The target was an ArsR family transcriptional regulator from Halobacteriales.

Target sequence (possibly one domain of the protein): MLGGHGKVKILVALLSENDRDLNATEISRLADIDRTTFYEHIGDLREYGLVIETRTVGNSQMYRINRDSPAAEDLASMEWSLLDAIE

Starting nanobody (numbered sequentially along the chain): QVQLQESGGGLVQAGGSLRLSCAASERLGSNTKVGWFRQAPGREREFLAQIDISDDRTYYAESVKDRTTISRDNAKNTVYLEMNNLNADDTGIYFCAALVRNPVRPVDAKIYWGQGTQVTVSS

All structures and binding outcomes here were computed, with no experimental measurement behind them.

The first variant carried S54G, in the binder's CDR2, where Ser54 had no persistent contact with the target. Against the starting design, predicted binding was about equivalent. Gly54 made no lasting contact either, so the serine side chain probably contributed little. The starting design remained the current lead.

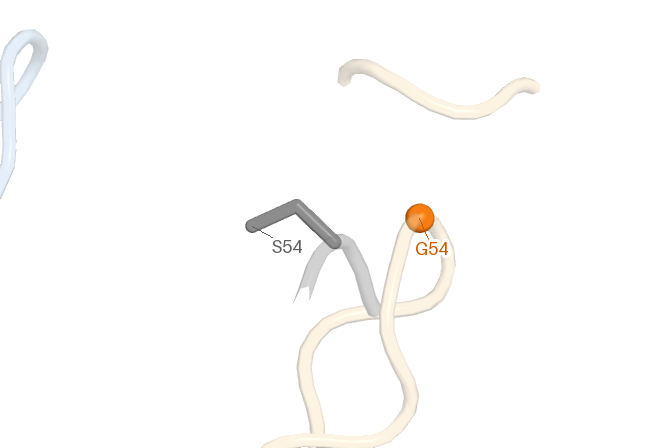
Close-up of S54G with the old side chain in gray and the new residue in orange; target residues, otherwise blue, are too distant to be drawn. In every panel, a dashed line is a polar contact in that particular model; the text follows the consensus of the predictions, so the two can differ.

V107S changed a CDR3 valine that rested against the target's Lys9, Ala31 and Ile86. Modelled binding held steady versus the current lead. Ser107 only grazed target Val12, Leu83 and Ile86, and the contacts did not explain why this loss of packing was tolerated. Valine was kept.

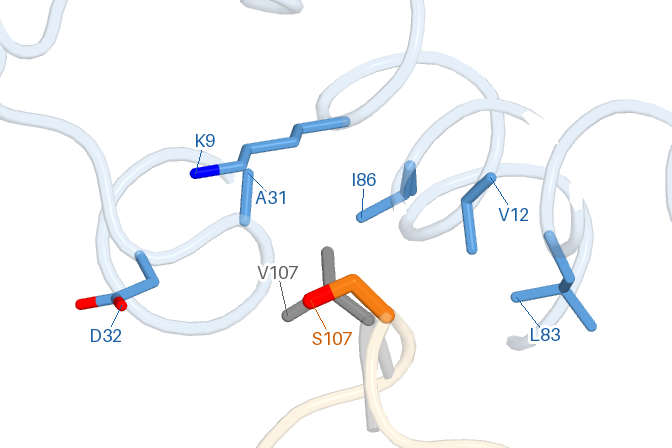
V107S with target Lys9, Val12, Ala31, Leu83 and Ile86.

G35W placed the largest side chain at a CDR1 glycine that just brushed the target's Trp80. The substitution was predicted to reduce affinity. Trp35 packed against target Glu79 and Trp80, but the binder's Lys33 and Phe47 both came away from Trp80, and Lys33 lost its hydrogen bond to the backbone of target Ala76. The new ring probably crowded the space that received Trp80, and it was not kept.

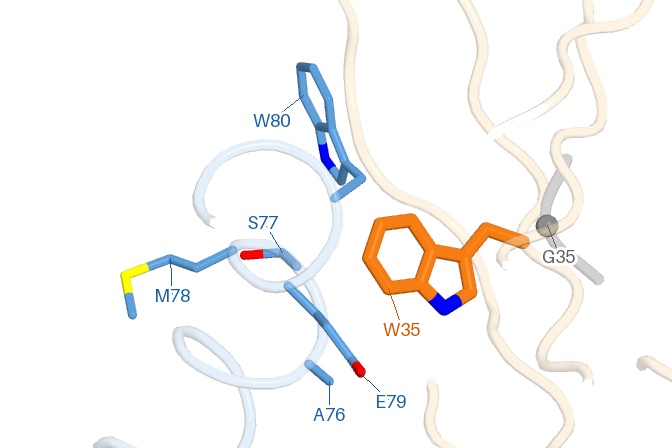
G35W with target Ala76, Glu79 and Trp80.

Y59F removed the hydroxyl from a CDR2 tyrosine lying against the target's Glu73 and Ala76. Swapped into the current lead, it left computed binding essentially unaltered. Phe59 kept those contacts and added target Ala72, while the backbone of binder Glu62 gained a hydrogen bond to Glu73. The hydroxyl appeared dispensable here, but removing it brought no advantage, so tyrosine stayed.

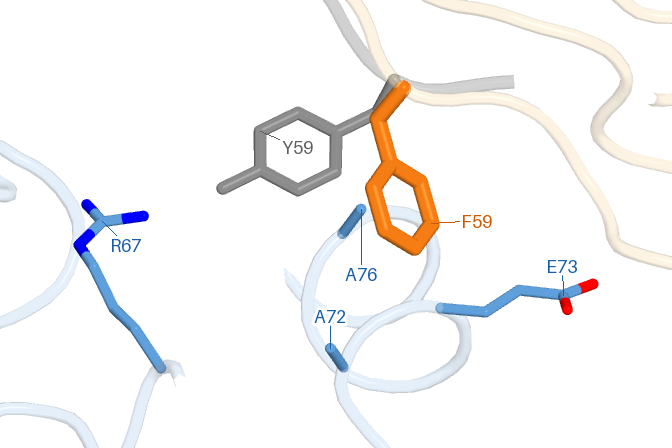
Y59F with target Arg67, Ala72, Glu73 and Ala76.

P106A altered a CDR3 proline that sat against the target's Ala13, Ser16 and Leu30. Predicted binding was stronger than for the current lead. Ala106 packed on target Val12, Ala13 and Leu30 and formed a backbone-to-backbone hydrogen bond with Leu30. Proline has no amide hydrogen to donate, so alanine may have freed the main chain to pair with the target while retaining a compact nonpolar contact. This variant became the current lead.

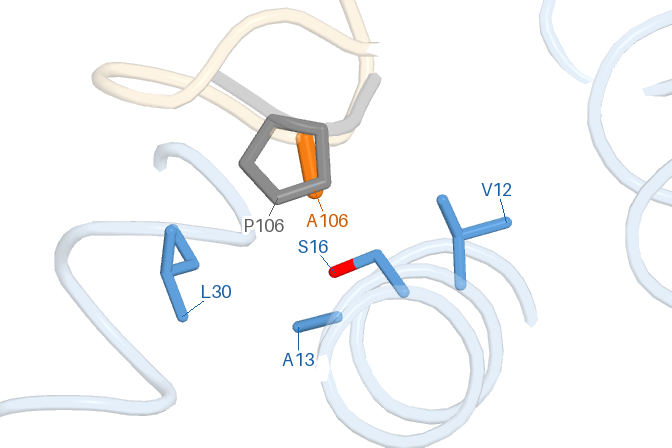
P106A with target Val12, Ala13, Ser16 and Leu30.

V34I lengthened a CDR1 residue that had only marginal contact with the target's Trp80. Binding was predicted to stay level with the current lead. Ile34 was just as peripheral, suggesting that the extra carbon found nothing to pack against on the target. Elsewhere, binder Asp55 came near the similarly charged target Asp19, without evident cost. The substitution was set aside.

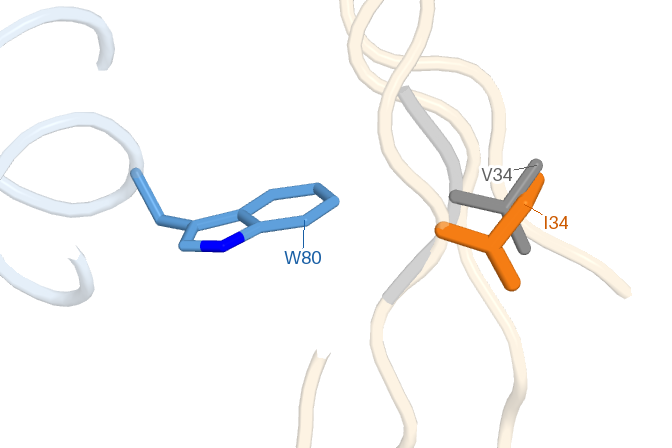
V34I with target Trp80.

G35V put a branched side chain on the binder's Gly35, at the edge of target Trp80. The prediction classed it as severely affinity-reducing. No reliable bound arrangement emerged, so there were no new contacts to read. With both valine and tryptophan faring worse than glycine, the likeliest explanation was that Trp80 needed the room left by an absent side chain. Glycine stayed.

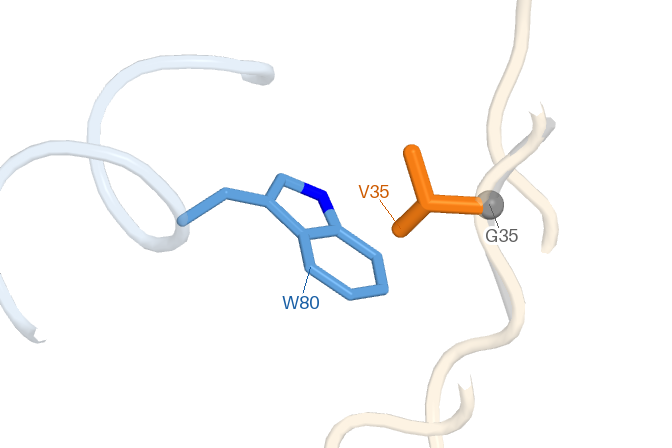
G35V laid onto the earlier design's pose, with target Trp80.

Y59F was tried in the Ala106 background, where the binder's Tyr59 rested on target Ala76. Introducing it made no appreciable difference to modelled binding. Phe59 lay on the same alanine, again suggesting that this contact did not need the hydroxyl. The current lead was unchanged.

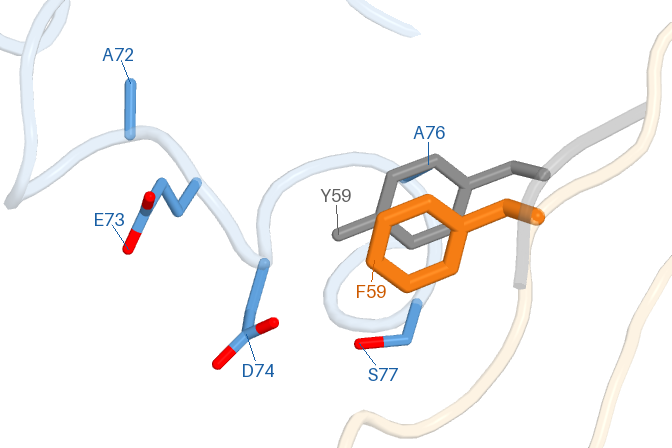
Y59F with target Ala72, Glu73, Ala76 and Ser77.

A106L enlarged the CDR3 alanine that touched the target's Val12, Ala13 and Leu30 and hydrogen-bonded to the Leu30 backbone. Compared with the current lead, predicted binding was far weaker. The variant could not be placed on the target with confidence. Leucine was probably too large for a space that accepted alanine or proline, and it was dropped.

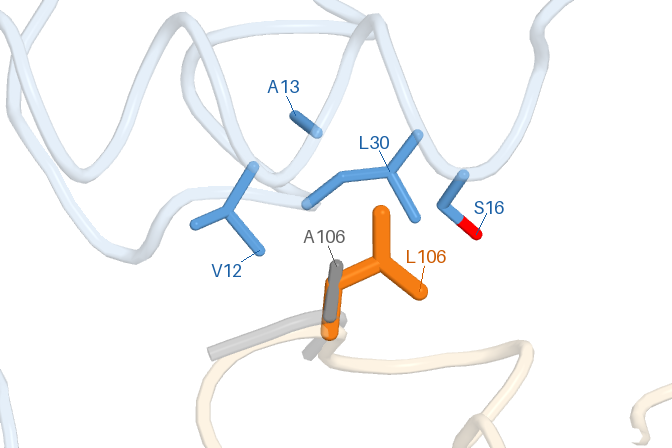
A106L with target Val12, Ala13, Ser16 and Leu30.

L99I replaced a CDR3 leucine that packed against Glu79, Trp80 and Leu83 on a target helix. Computed binding deteriorated versus the current lead. Ile99 reached the same residues, but the binder's Lys33 and Gln50 lost their hydrogen bonds to the backbone of target Ala76, and Lys33 no longer lay against Trp80. Isoleucine branches closer to the main chain, which may have shifted how the helix was seated despite the matching size and hydrophobicity. Leucine was retained.

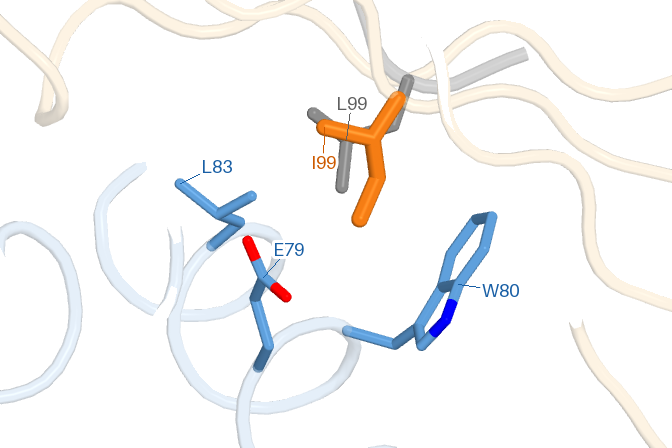
L99I with target Glu79, Trp80 and Leu83.

S54G was applied to the current lead, in which the binder's Ser54 lightly touched target Asn18. It was predicted to be affinity-neutral. Gly54 had no stable partner, and binder Arg57 moved near the positively charged target Arg67. The glancing contact with Asn18 seemed to be worth little, and the variant was not carried forward.

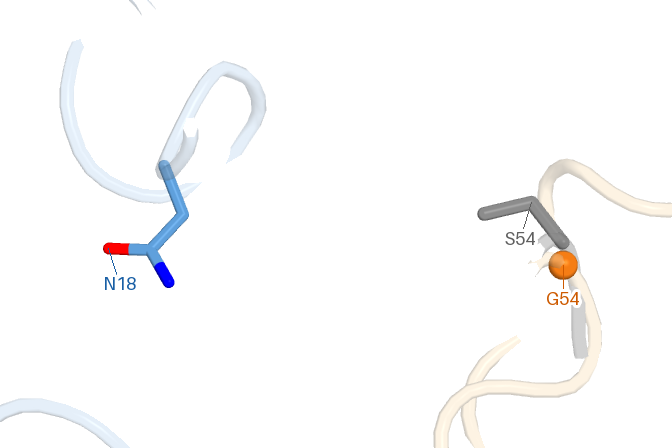
S54G with target Asn18.

Y59R exchanged the CDR2 tyrosine on target Ala76 for a long, positively charged residue. In the current lead, this did not appreciably alter predicted binding. Arg59 still packed on Ala76 and formed a salt bridge with target Asp19, and binder Phe47 also reached Ala76. However, binder Lys33 lost its hydrogen bond to the Ala76 backbone and its packing on target Glu79 and Trp80. Gains and losses may have cancelled, and tyrosine stayed.

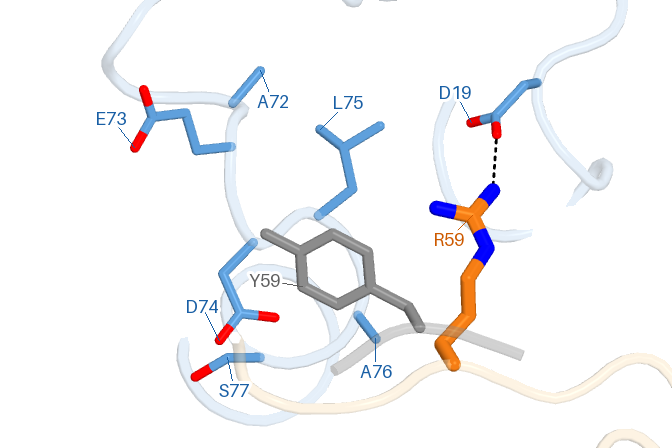
Y59R with target Asp19, Ala72, Glu73 and Ala76.

A106G removed the binder methyl group that lay against the target's Val12, Ala13 and Leu30, beside the backbone hydrogen bond to Leu30. Modelled binding was much weaker than for the current lead. No dependable pose was found. Glycine could in principle have made the same hydrogen bond, so the loss of packing or the added loop flexibility was the more likely cause. Together with the leucine result, this suggested a narrow size window, and alanine was kept.

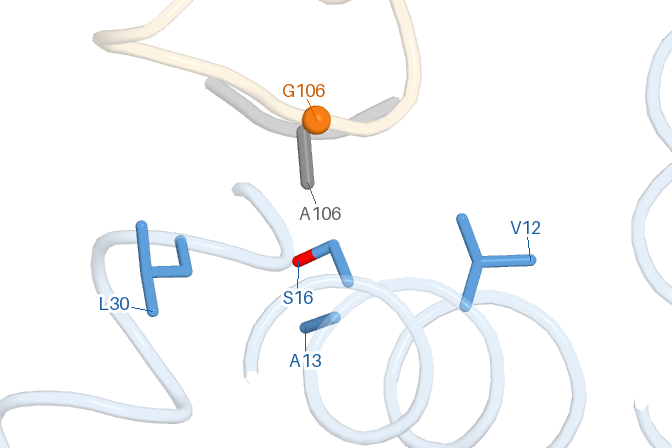
A106G with target Val12, Ala13, Ser16 and Leu30.

R101Y replaced a CDR3 arginine that packed on the target's Ser16, hydrogen-bonded to Asn18 and formed a salt bridge with Glu79. Predicted binding improved greatly over the current lead. Tyr101 lay against target Val12, Leu15 and Ser16 and hydrogen-bonded to Glu79. The ring probably suited this largely nonpolar helical patch better than a charged side chain, while its hydroxyl preserved a polar link to the glutamate.

The neighbouring contacts also rearranged. Binder Lys33 and Gln50 gave up their hydrogen bonds to the target's Ala76 backbone and bonded instead to the Leu15 backbone and to Glu79, respectively. Lys33 also left Trp80, and binder Arg57 came close to target Arg67. This variant, carrying P106A and R101Y, became the current lead.

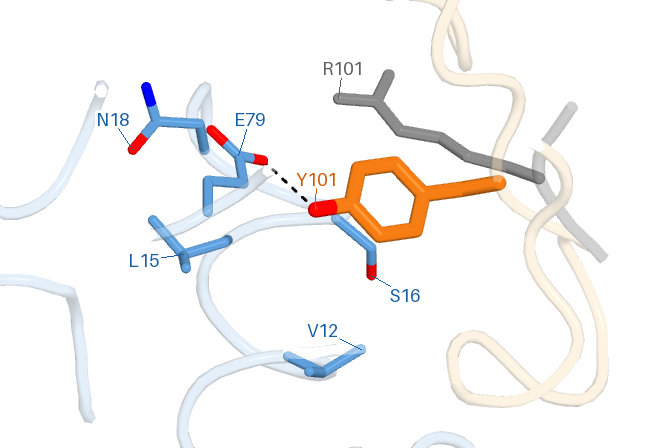
R101Y with target Val12, Leu15, Ser16, Asn18 and Glu79.

D55Y changed a CDR2 aspartate that skimmed the target's Asp19. The substitution was scored as neutral for predicted affinity. Tyr55 packed on Asp19, and binder Arg57 formed a salt bridge with that same residue. Removing an acid from beside another acid looked chemically favorable, and the contacts did not explain the lack of benefit. Aspartate remained.

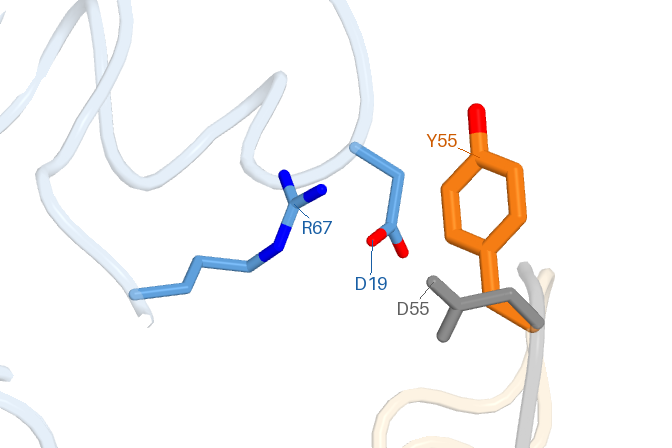
D55Y with target Asp19 and Arg67.

V34I was tested with Tyr101 in place, the binder's Val34 still making only slight contact with target Trp80. Swapping it in had no notable effect on computed binding. Ile34 was no more engaged than valine, consistent with a position that contributed little directly to the interface. The current lead stood.

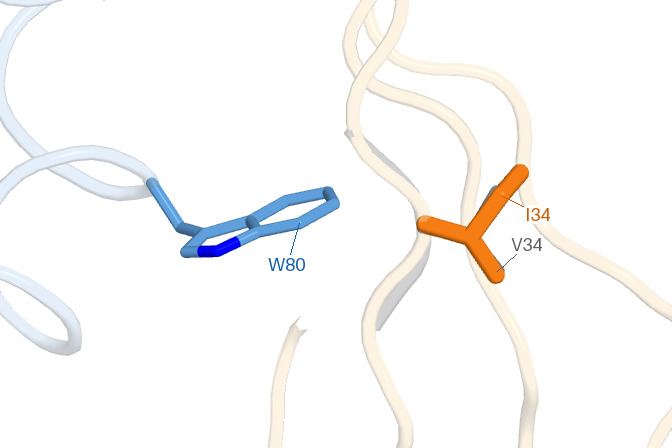
V34I with target Trp80.

R57Y replaced a CDR2 arginine that lay against the target's Arg67, placing like charges together. Against the current lead, predicted binding was stronger. Tyr57 kept the packing on Arg67 and added a hydrogen bond to target Asp68 in the same loop. Binder Asp52 and Asp55 gained salt bridges with Arg67, and Tyr59 hydrogen-bonded to its backbone, although binder Ile111 lost contact with target Leu83. Removing the competing positive charge probably allowed the acidic residues of CDR2 to gather around Arg67. This variant became the current lead.

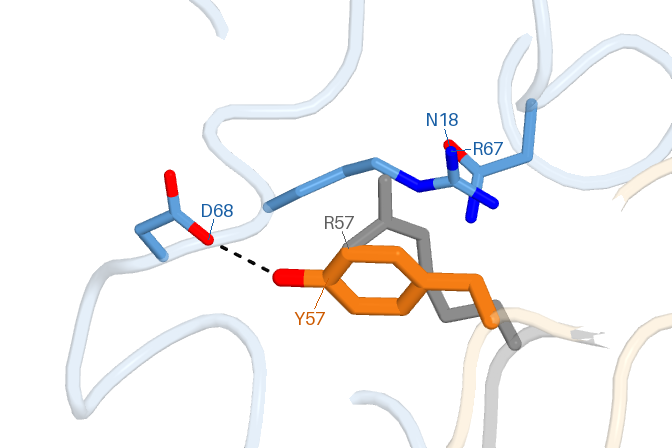
R57Y with target Asn18, Arg67 and Asp68.

V107A shortened the CDR3 valine that packed against the target's Lys9, Val12, Ala31 and Ile86. Modelled binding deteriorated sharply versus the current lead. Ala107 only brushed target Val12 and Leu83. Farther away, binder Gln50 lost its contacts with target Ala76 and Glu79, and binder Asp52 exchanged its salt bridge with Arg67 for a hydrogen bond to Asn18. Added packing by binder Leu99 on Leu83 and Tyr101 on Glu79 did not compensate. Since serine had been tolerated here in the starting design, size alone was not a sufficient explanation; the interface may have come to depend on valine after the intervening substitutions. Valine was kept.

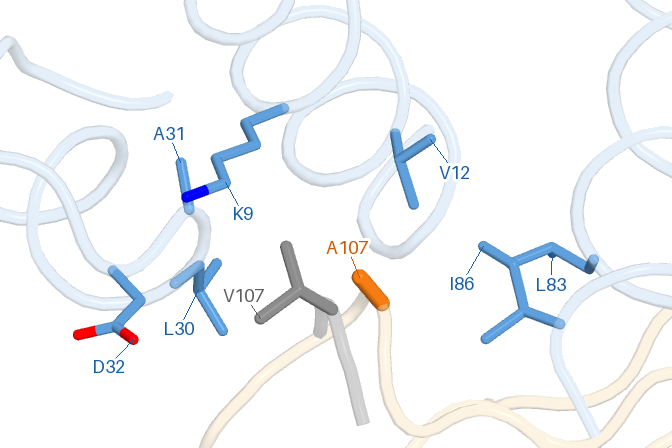
V107A with target Lys9, Val12, Ala31, Leu83 and Ile86.

The best design overall carried R57Y, R101Y and P106A. It was predicted to bind far better than the starting nanobody, with a confidently modelled interface.

Final sequence: QVQLQESGGGLVQAGGSLRLSCAASERLGSNTKVGWFRQAPGREREFLAQIDISDDYTYYAESVKDRTTISRDNAKNTVYLEMNNLNADDTGIYFCAALVYNPVRAVDAKIYWGQGTQVTVSS

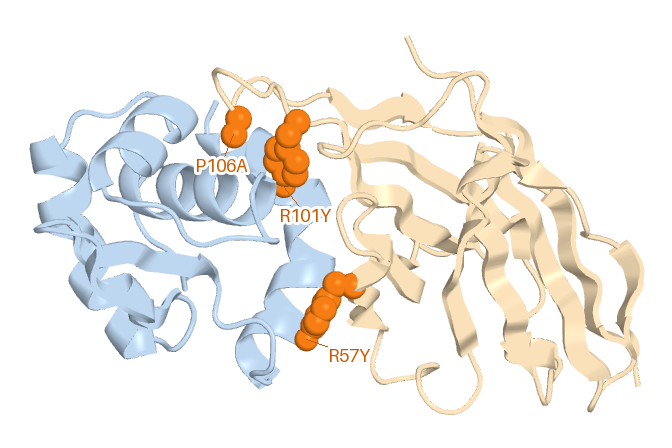
The whole final complex, with the target in pale blue, the binder in pale orange and the side chains that differ from the start as orange spheres.

The predictions favored a binder that surrounded the target's Trp80 with nonpolar side chains while leaving it room. Binder Phe37, Phe47, Ala97, Leu99 and Ile111 supplied that packing, and Gln50 added a hydrogen bond. Glycine was preferred at binder position 35, and leucine over isoleucine at 99. The adjacent target Glu79 took polar partners, namely binder Lys33, Gln50 and Tyr101.

On the helical surface around target Val12, Leu15 and Leu30, the models favored closely fitted, uncharged CDR3 residues. These were a tyrosine at 101, able both to pack and to hydrogen-bond, an alanine at 106, with its backbone paired to Leu30, and, in the final background, a valine at 107. Binder Arg105 added a salt bridge with target Asp32. At the target's Arg67 loop, the preferred arrangement was tyrosine at binder position 57, supported by aspartates at 52 and 55.

The substitutions tried at binder positions 34, 54, 55 and 59 made little predicted difference, although all were tested before Tyr57 reorganized the CDR2 contacts. The predictions argued against bulk at 35, isoleucine at 99, leucine or glycine at 106, alanine at 107, and a positive charge at 57 facing the target's Arg67.